# Designing a nanobody against pyrroline-5-carboxylate reductase

The target is pyrroline-5-carboxylate reductase from Actinomycetes.

Target sequence: MSGTIGFIGVGEIAAAMIEGLASAEEPPESLVLSPRGRNNVTSLAQRFPGLVTVAADNQAVADAADTIIVAVLPEQVAEVLEPVAFRDAHVLISALAGVTIAEVRAAVGVDVPVIRAIPMPPVRNRAVATVVTPQHPTATAIFDVLGGTLPVADEAALSVFSSVTGAVSGYLKYLAVVCSWAESQGVPREDAERFLRDLFAGLSPAIKDTNTPMEQVVSDHETPGGLNEQLRTTFFEETGTASLQKALDELHARVTGS

Starting nanobody, numbered sequentially along the chain: QVQLVESGGGLVQAGGSLRLSCAASGSTSSIWADGWYRQAPGKERELVAAIGVRKGYAYYADSVKGRFTISRDNAKNTVYLQMNSLKPEDTAVYYCAALLSGERGRYWGQGTQVTVSS

Structure prediction before any mutation:
């Protein structure tokens, strides 16, 4: 990709995006960072000299780049964006949780493209697709470098995907619970963790196979009457599915601001 | 913290007009954007229009462009939705929303019913 990309707000997810872009085979010509978020900003400028530069303020970021990624906290939208004079040539990519495109435009005050995105930490290694809405060539060019772009129809669909991201720690907790159970049976915790980390990491090729539906991936890892089938059946058929769906419904209500 | 009170809903014939008002009280100097949302039975709440307090930029959903106008009286801390050329599909509970600097999420009014008869 070519050109200059500006970042207003350099928290953890923006830092992950900058690392992913800066280490790509064809990085952008320049990455211009707002000065806020000093630990990340200083570290990135030291790691990527000549590519990453730090602007004096948010206006200087907007002056230097036509593409602006906004990654401040949602409560900072007005403080950060209202003082900035944006140009008709700007394209904004918003990573703000719970702030709609219309609300970003209200702070920006110019009728420019605004794309919402949900970048996740693996973009640091260019290893995950990013959900975006609406589809736009500028966002696609950036997120394809970072692991892919998943355009969705509207902000309602984006909110569903935002809710889905909450499943990550629940999955990891599932593994931790299995480790705790093994420990309660007399297995050293370190051994249980080593075994489960290796076992579940080894599933990555099967999970990544888009030609196989997820329910088929489940059945492919079972034998009839086997231990995997028994645990899955006992856990999910009794209460597990309903409990997870209820938790996702509550999370979705939170994400949509109901 | 703010409180929002909508008014101006009611029953109107198709092709008619209605004006909604939303008066804000409390920490109103922190409001940086206002919006009108609507929710029809069995549907999710959807954004209808939004306006920035400082810059005055107005946004409209495609379904209402050219028919609805959002405006704000900054002295009164009141946001309006002028609804013209109303259609039966505009029937919904309309909610006022406000975004405050330094806070996450939205403050909501209690809603006002708009019913458009054919």
């Amino acid at each position: 990709m070519s050109g200059t990309i500006g970042f207003i707000g350099v928290g953890e997810i923006a830092a992950a995006m900058i690392e992913g872009l800066a280490s790509a085979e064809e990085p952008p010509e320049s990455l211009v960072l707002s000065p806020r978020g000093r630990n990340n900003v200083t570290s990135l400028a030291q790691r990527f000299p000549g590519l990453v530069t730090v602007a004096a303020d948010n206006q200087a970021v907007a002056d230097a780049a036509d593409t602006i990624i906004v990654a401040v906290l949602p409560e900072q939208v007005a403080e950060v964006l209202e003082p900035v004079a944006f140009r008709d040539a700007h394209v904004l990519i918003s990573a703000l949780a719970g702030v709609t495109i219309a609300e970003v435009r209200a702070a920006v005050g110019v009728d420019v493209p605004v794309i919402r995105a949900i970048p996740m930490p693996p973009v640091r290694n260019r290893a995950v697709a990013t959900v975006v809405t609406p589809q736009h060539p500028t966002a696609t060019a950036i997120f394809d470098v970072l692991g892919g772009t998943l355009p969705v129809a509207d902000e309602a669909a984006l909110s569903v995907f935002s809710s889905v991201t909450g499943a990550v720690s629940g999955y990891l907790k599932y593994l931790a619970v299995v480790c705790s159970w093994a420990e309660s049976q007399g297995v050293p915790r370190e051994d249980a963790e080593r075994f489960l980390r290796d076992l579940f990491a080894g599933l990555s090729p099967a999970i990544k196979d888009t030609n196989t539906p997820m329910e088929q991936v489940v059945s492919d890892h079972e034998t009839p009457g086997g231990l995997n089938e028994q645990l899955r059946t006992t856990f999910f058929e009794e209460t597990g599915t309903a409990s997870l769906q209820k938790a996702l419904d509550e999370l979705h209500a939170r994400v949509t601001g109901s | 913290q703010v409180q929002l009170v909508e008014s101006g809903g009611g029953l109107v014939q198709a092709g008619g007009s209605l004006r909604l008002s939303c008066a804000a009280s409390g920490s109103t100097s922190s409001i940086w954007a206002d919006g009108w949302y609507r929710q029809a039975p069995g549907k999710e709440r959807e954004l209808v229009a939004a306006i920035g307090v400082r810059k005055g930029y107005a946004y409209y959903a495609d379904s209402v462009k050219g028919r609805f106008t959002i405006s704000r009286d900054n002295a009164k801390n009141t946001v309006y939705l002028q609804m013209n050329s109303l259609k039966p599909e505009d029937t919904a509970v309309y909610y006022c929303a406000a975004l405050l600097s330094g806070e996450r999420g939205r403050y909501w009014g209690q809603g006002t019913q708009v019913t458009v008869s054919s």

All structures and binding outcomes described here come from computation, not from measurement.

## Across the CDR loops

What does Tyr57→Phe + Ser101→Leu + Gly102→Glu do to the starting nanobody? The mutant ranks far worse, so the start remains the incumbent, the best design so far. In the start, binder Tyr57 lies against target Arg105, Gly109, Val110 and Asp111 and hydrogen-bonds to Asp111. Binder Ser101 grazes target Glu75 and Ala78, while binder Gly102 shares a backbone-to-backbone hydrogen bond with Glu75. The mutant cannot be placed reliably, so its contacts are unknown and no single mutation can be blamed.

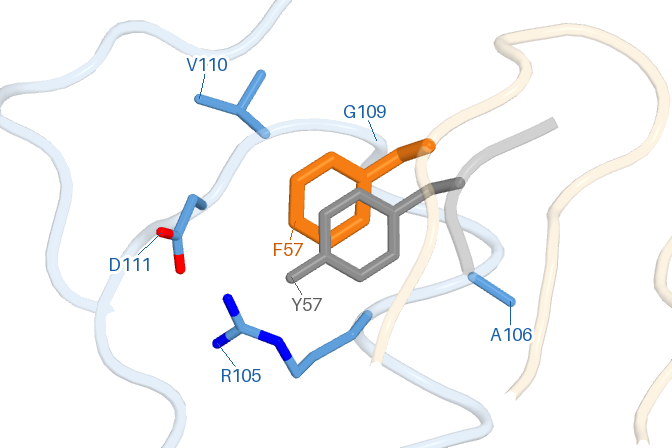
Tyr57→Phe near target Arg105, Gly109 and Asp111, with the old side chain gray, the new one orange and the target's residues blue. Throughout, dashed lines are the polar contacts of just the one model drawn; the description keeps to bonds found in a majority of the models.

How does Ser30→Arg + Arg54→Lys + Ala58→Lys fare? It comes out ahead in the prediction and becomes the incumbent. Binder positions 30 and 58 have no lasting contact with the target before or after, and Lys54 rests against target Glu82 as the arginine did. The contacts therefore leave the gain unexplained, although added positive charge may suit this acidic part of the target.

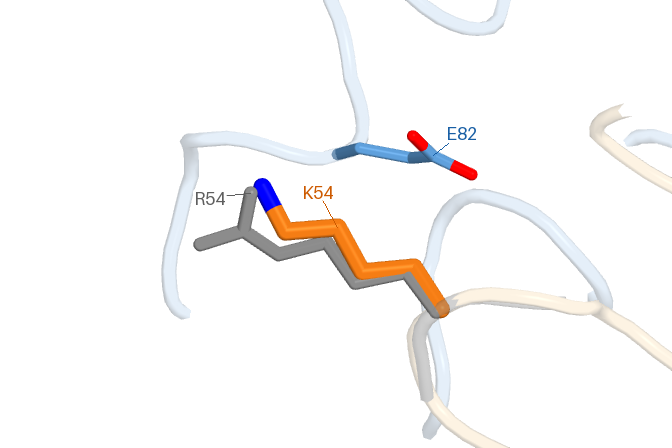
Arg54→Lys beside target Glu82.

What happens with Gly102→Thr alone? Predicted affinity falls sharply, and glycine stays. The backbone hydrogen bond from this CDR3 position to target Glu75 survives, but in CDR2, binder Lys55 stops packing against target Val108. That hardly accounts for so large a drop. Glycine can adopt backbone shapes that are costly for a branched residue like threonine, so strain in the loop is a possible cause.

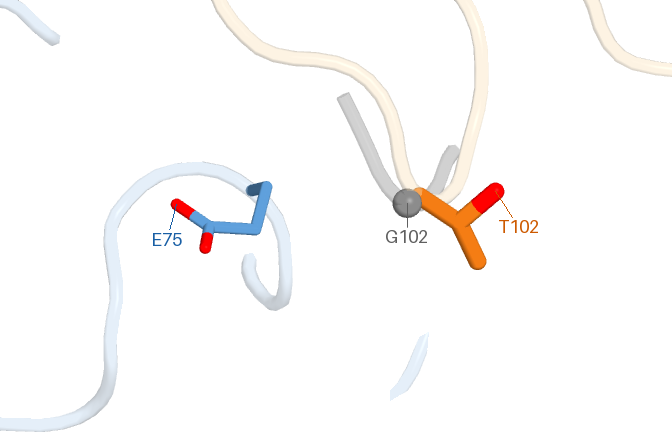
Gly102→Thr beside target Glu75.

## Around target Glu103 and Ala106

Where does Ala33→Val + Ser101→Thr land? It ranks better, and both mutations carry forward. In CDR1, binder Ala33 only brushes target Ala106, whereas valine, with its extra methyl groups, settles against both Ala106 and Glu103. Binder Thr101 stays at the fringe, skimming target Glu75 and now Ala78. Closer packing at position 33 is the likelier explanation, though the mutations are not tested separately.

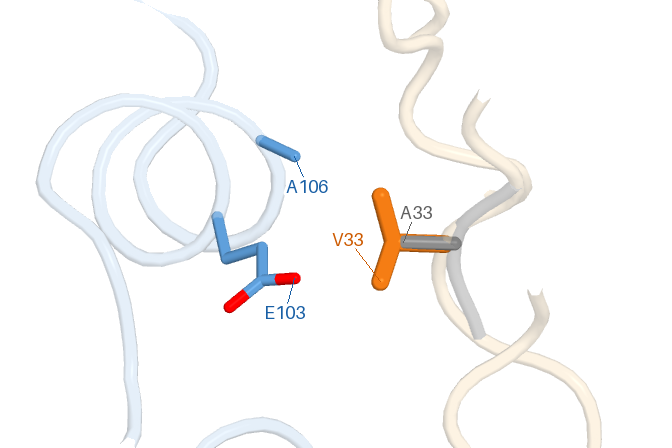
Ala33→Val with target Glu103 and Ala106.

What follows from Gly52→Pro + Arg104→His? The mutant comes out far behind in the prediction and is dropped. In the incumbent, binder Gly52 just reaches target Ala106, and binder Arg104 sits by target Pro74 and forms a salt bridge with Glu75. No dependable arrangement emerges for the mutant. Proline may distort CDR2, and a shorter, mostly neutral histidine would be a poor salt-bridge partner, but either explanation is an inference.

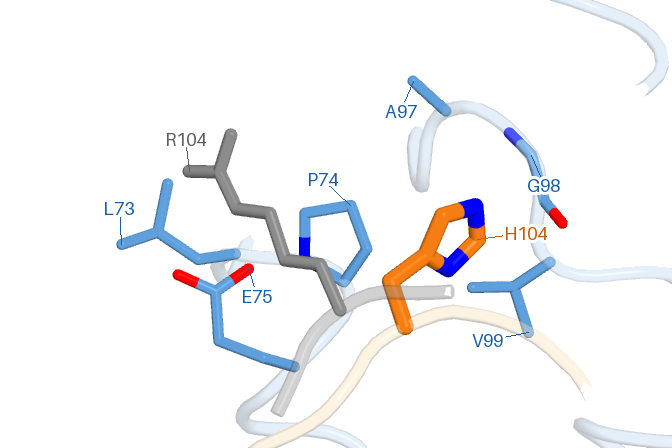
Arg104→His near target Pro74, Glu75 and Gly98.

What does Leu99→Arg change? The modelled interaction gets much stronger, making this the new incumbent. Binder Leu99, in CDR3, offers only a nonpolar surface to target Glu103. Arginine keeps that packing and adds a salt bridge to Glu103 and a hydrogen bond to the backbone of target Gly98.

There are losses too: binder Tyr37 gives up its hydrogen bond to Glu103, and binder Arg104 no longer packs against target Glu75, though their salt bridge remains. Pairing the glutamate with a long, positive side chain appears to outweigh these comfortably.

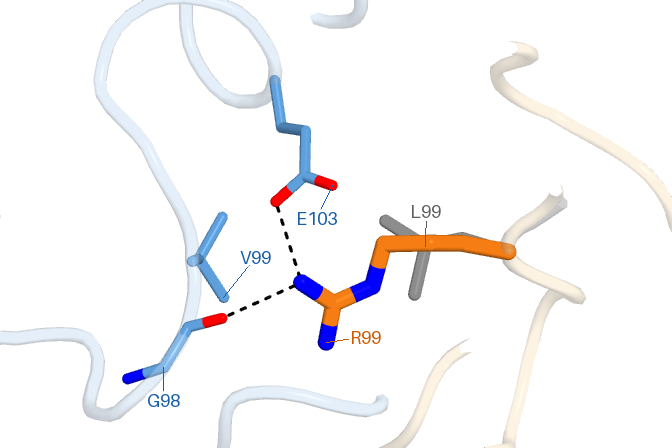
Leu99→Arg with target Gly98, Val99 and Glu103.

## CDR2 and the neighboring loops

How does Tyr57→Trp + Arg99→Pro + Thr101→Lys compare? It ranks far worse, and the incumbent stands. The mutations replace the binder's tyrosine over target Arg105 and Asp111, its arginine at target Gly98 and Glu103, and its peripheral threonine near target Glu75 and Ala78. The mutant's placement is too uncertain to read new contacts from. Proline cannot supply arginine's charge or hydrogen bonding, which makes it a plausible suspect, though it is not isolated here.

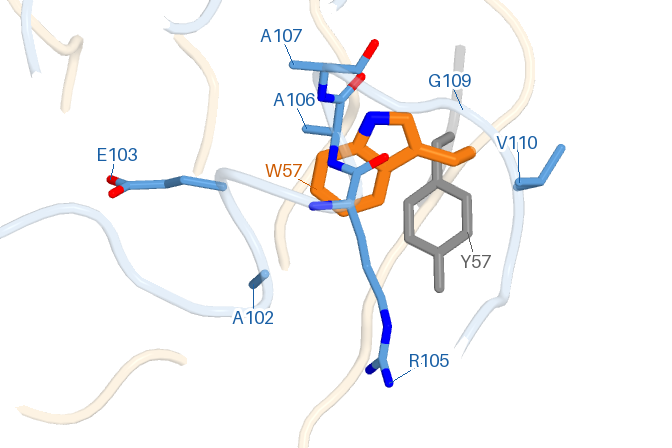
Tyr57→Trp, laid onto the earlier design's pose, near target Arg105, Ala106, Gly109 and Val110.

What is the effect of Lys54→Ser? Predicted affinity is about unchanged, and the incumbent keeps its lysine. Serine still touches target Glu82, and binder Arg30 picks up a salt bridge to that glutamate, while binder Lys55 loses its hydrogen bond to the backbone of target Ala107. The gain and loss may offset each other, and position 54 does not seem to need a charge in this setting.

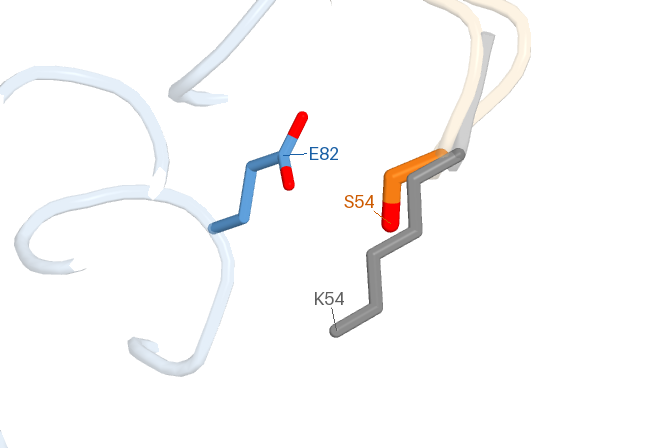
Lys54→Ser beside target Glu82.

What about exchanging aromatic rings, with Trp32→Tyr + Tyr57→Phe? The modelled interaction gets weaker, and neither mutation is kept. Binder Trp32 spans target Val77, Ala78, Glu103 and Ala107, and the smaller tyrosine reaches all but Glu103. Binder Phe57 retains most of the old packing but loses target Ala106 and, lacking a hydroxyl, the hydrogen bond to Asp111. Reduced coverage of the target may be the cost, but it cannot be assigned to either position.

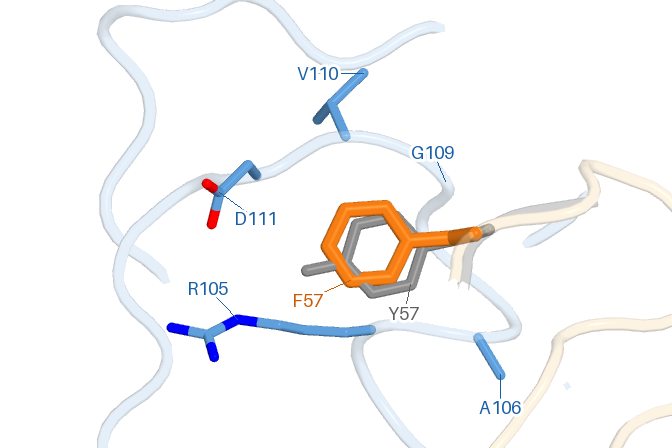
Tyr57→Phe with target Arg105, Ala106, Gly109, Val110 and Asp111.

Where does Tyr57→Arg + Arg104→Tyr + Arg106→Gly rank? It falls far behind in the prediction and is set aside. In the incumbent, binder Arg104 pairs with target Glu75, while binder Arg106 pairs with target Glu103 and hydrogen-bonds to the Gly98 backbone. The mutant removes both charges along with the ring at position 57, and no trustworthy complex results. Leaving these glutamates with less positive charge nearby probably contributes.

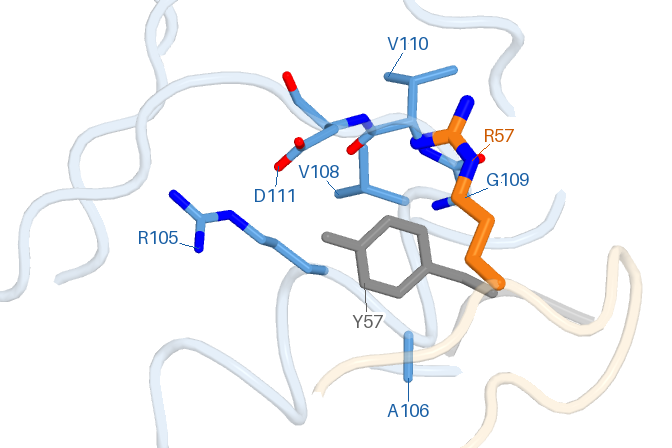
Tyr57→Arg, superimposed on the earlier design's pose, near target Arg105, Gly109 and Asp111.

And how does Tyr57→Arg + Arg104→Lys + Arg106→Gly do? Predicted affinity again falls steeply, leaving the incumbent in place. Here the nanobody shifts on the target. Binder Arg57 makes a salt bridge with target Asp111 and still meets Gly109, but loses Arg105, Ala106 and Val110. Binder Lys104 leaves target Pro74 and Glu75 and ends up near the like-charged target Arg254, while binder Gly106 merely grazes target Ser258. The new salt bridge apparently cannot make up for the lost packing and CDR3 charge pairs.

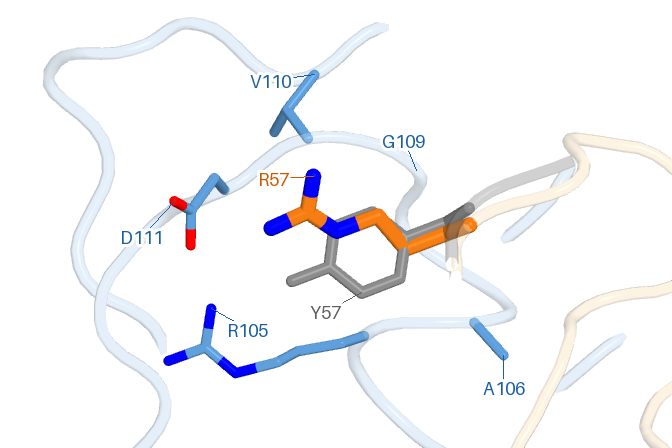
Tyr57→Arg with target Arg105, Ala106, Gly109, Val110 and Asp111.

What does Gly52→Tyr bring? The mutant ranks far worse, so glycine is retained. Where glycine hardly meets target Ala106, tyrosine presses against Glu82, Ala106 and Ala107 and hydrogen-bonds to Glu82. However, binder Val33 loses its packing on Ala106, and binder Lys55 loses hydrogen bonds to the backbone of target Val84 and Ala107. The ring seems to act as a wedge, gaining its own contacts at its neighbors' expense.

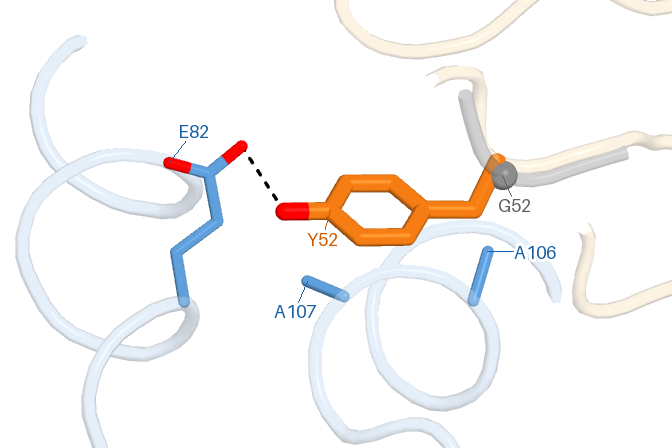
Gly52→Tyr with target Glu82, Ala106 and Ala107.

How does the interface respond to Tyr59→Trp? The mutant comes out roughly level in the prediction, and tyrosine stays. Either ring leans on target Ala102. Elsewhere, binder Arg106 gains a hydrogen bond to the backbone of target Ser258, without evident benefit. Position 59 appears to have room for a larger ring but little use for it.

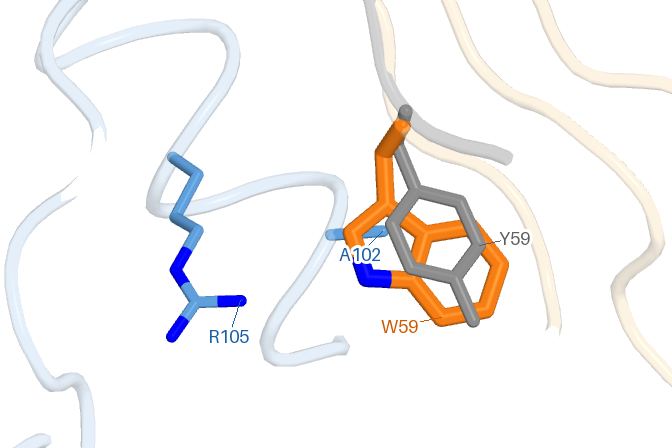
Tyr59→Trp near target Ala102 and Arg105.

What comes of Gly52→Phe + Arg104→Asn? The modelled interaction gets much weaker, and the incumbent holds. Binder Phe52 contacts target Glu82, Ala106 and Ala107, but binder Trp32 loses target Glu103 and Ala107, and binder Val33 also loses Glu103. Binder Asn104 lies against target Pro74 and Glu75 without the salt bridge. Both mutations could contribute, and the disturbed CDR1 packing resembles the apparent crowding with Tyr52.

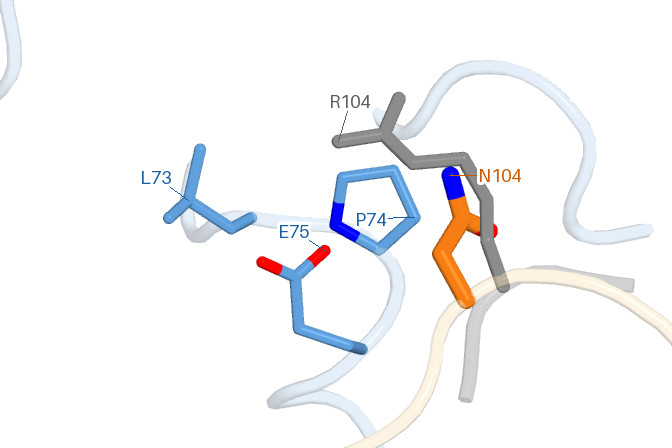
Arg104→Asn with target Leu73, Pro74 and Glu75.

What is the result of Lys54→Ser + Tyr57→Trp? It ranks about the same and is not adopted. As with Ser54 alone, the serine touches target Glu82, binder Arg30 bridges to that glutamate, and binder Lys55 loses its bond to the target Ala107 backbone. Binder Trp57 covers target Arg105, Ala106, Gly109 and Val110 but gives up Asp111 entirely. This suggests that the hydrogen bond to Asp111 is dispensable when a broad ring covers the rest of the patch.

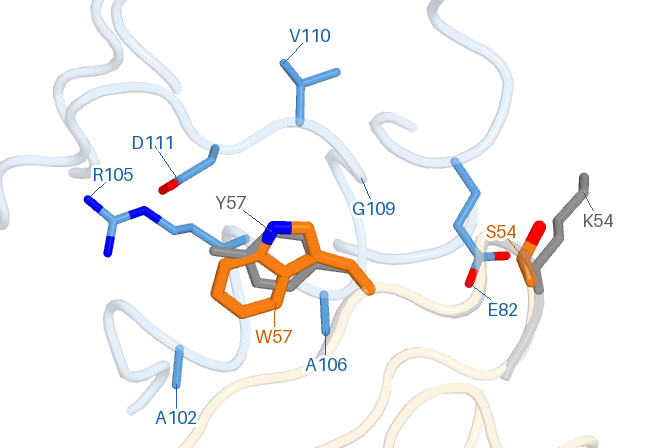
Lys54→Ser + Tyr57→Trp with target Glu82, Arg105, Ala106 and Asp111.

## The whole interface

The best design carries Ser30→Arg + Ala33→Val + Arg54→Lys + Ala58→Lys + Leu99→Arg + Ser101→Thr. It ranks far better than the start, and its interface is predicted with confidence.

Its sequence: QVQLVESGGGLVQAGGSLRLSCAASGSTSRIWVDGWYRQAPGKERELVAAIGVKKGYKYYADSVKGRFTISRDNAKNTVYLQMNSLKPEDTAVYYCAARLTGERGRYWGQGTQVTVSS

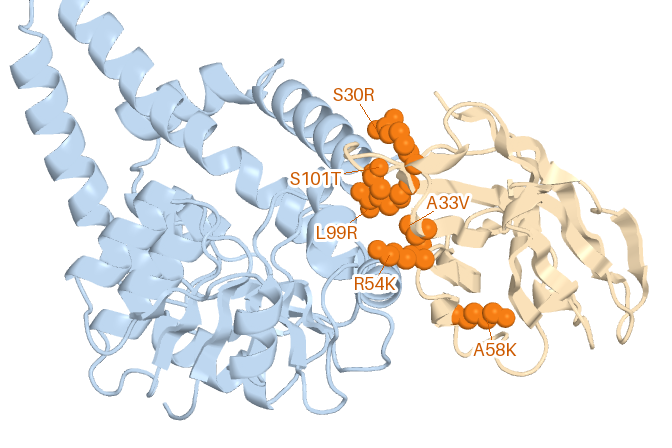
The whole final complex, with the target pale blue, the binder pale orange and the side chains that differ from the start as orange spheres.

The predictions favor a binder that meets this target's glutamates with arginines. Binder Arg99 and Arg106 both engage target Glu103 and the Gly98 backbone, and binder Arg104 pairs with target Glu75. The evidence is cleanest for Arg99, since the other two change only alongside further mutations. Binder Lys55 bonds to the target backbone at Glu82, Val84, Ala107 and Val108, and framework Trp108 does so at target Gly257, although neither is varied.

Around these polar contacts, the predictions lean toward tryptophan at binder position 32, a compact hydrophobic valine at 33, and tyrosine or tryptophan at 57 and 59. Position 54 accepts lysine or serine. They favor keeping glycine at 52 and 102, and argue against stripping arginines from CDR3 or adding bulk that dislodges neighboring contacts.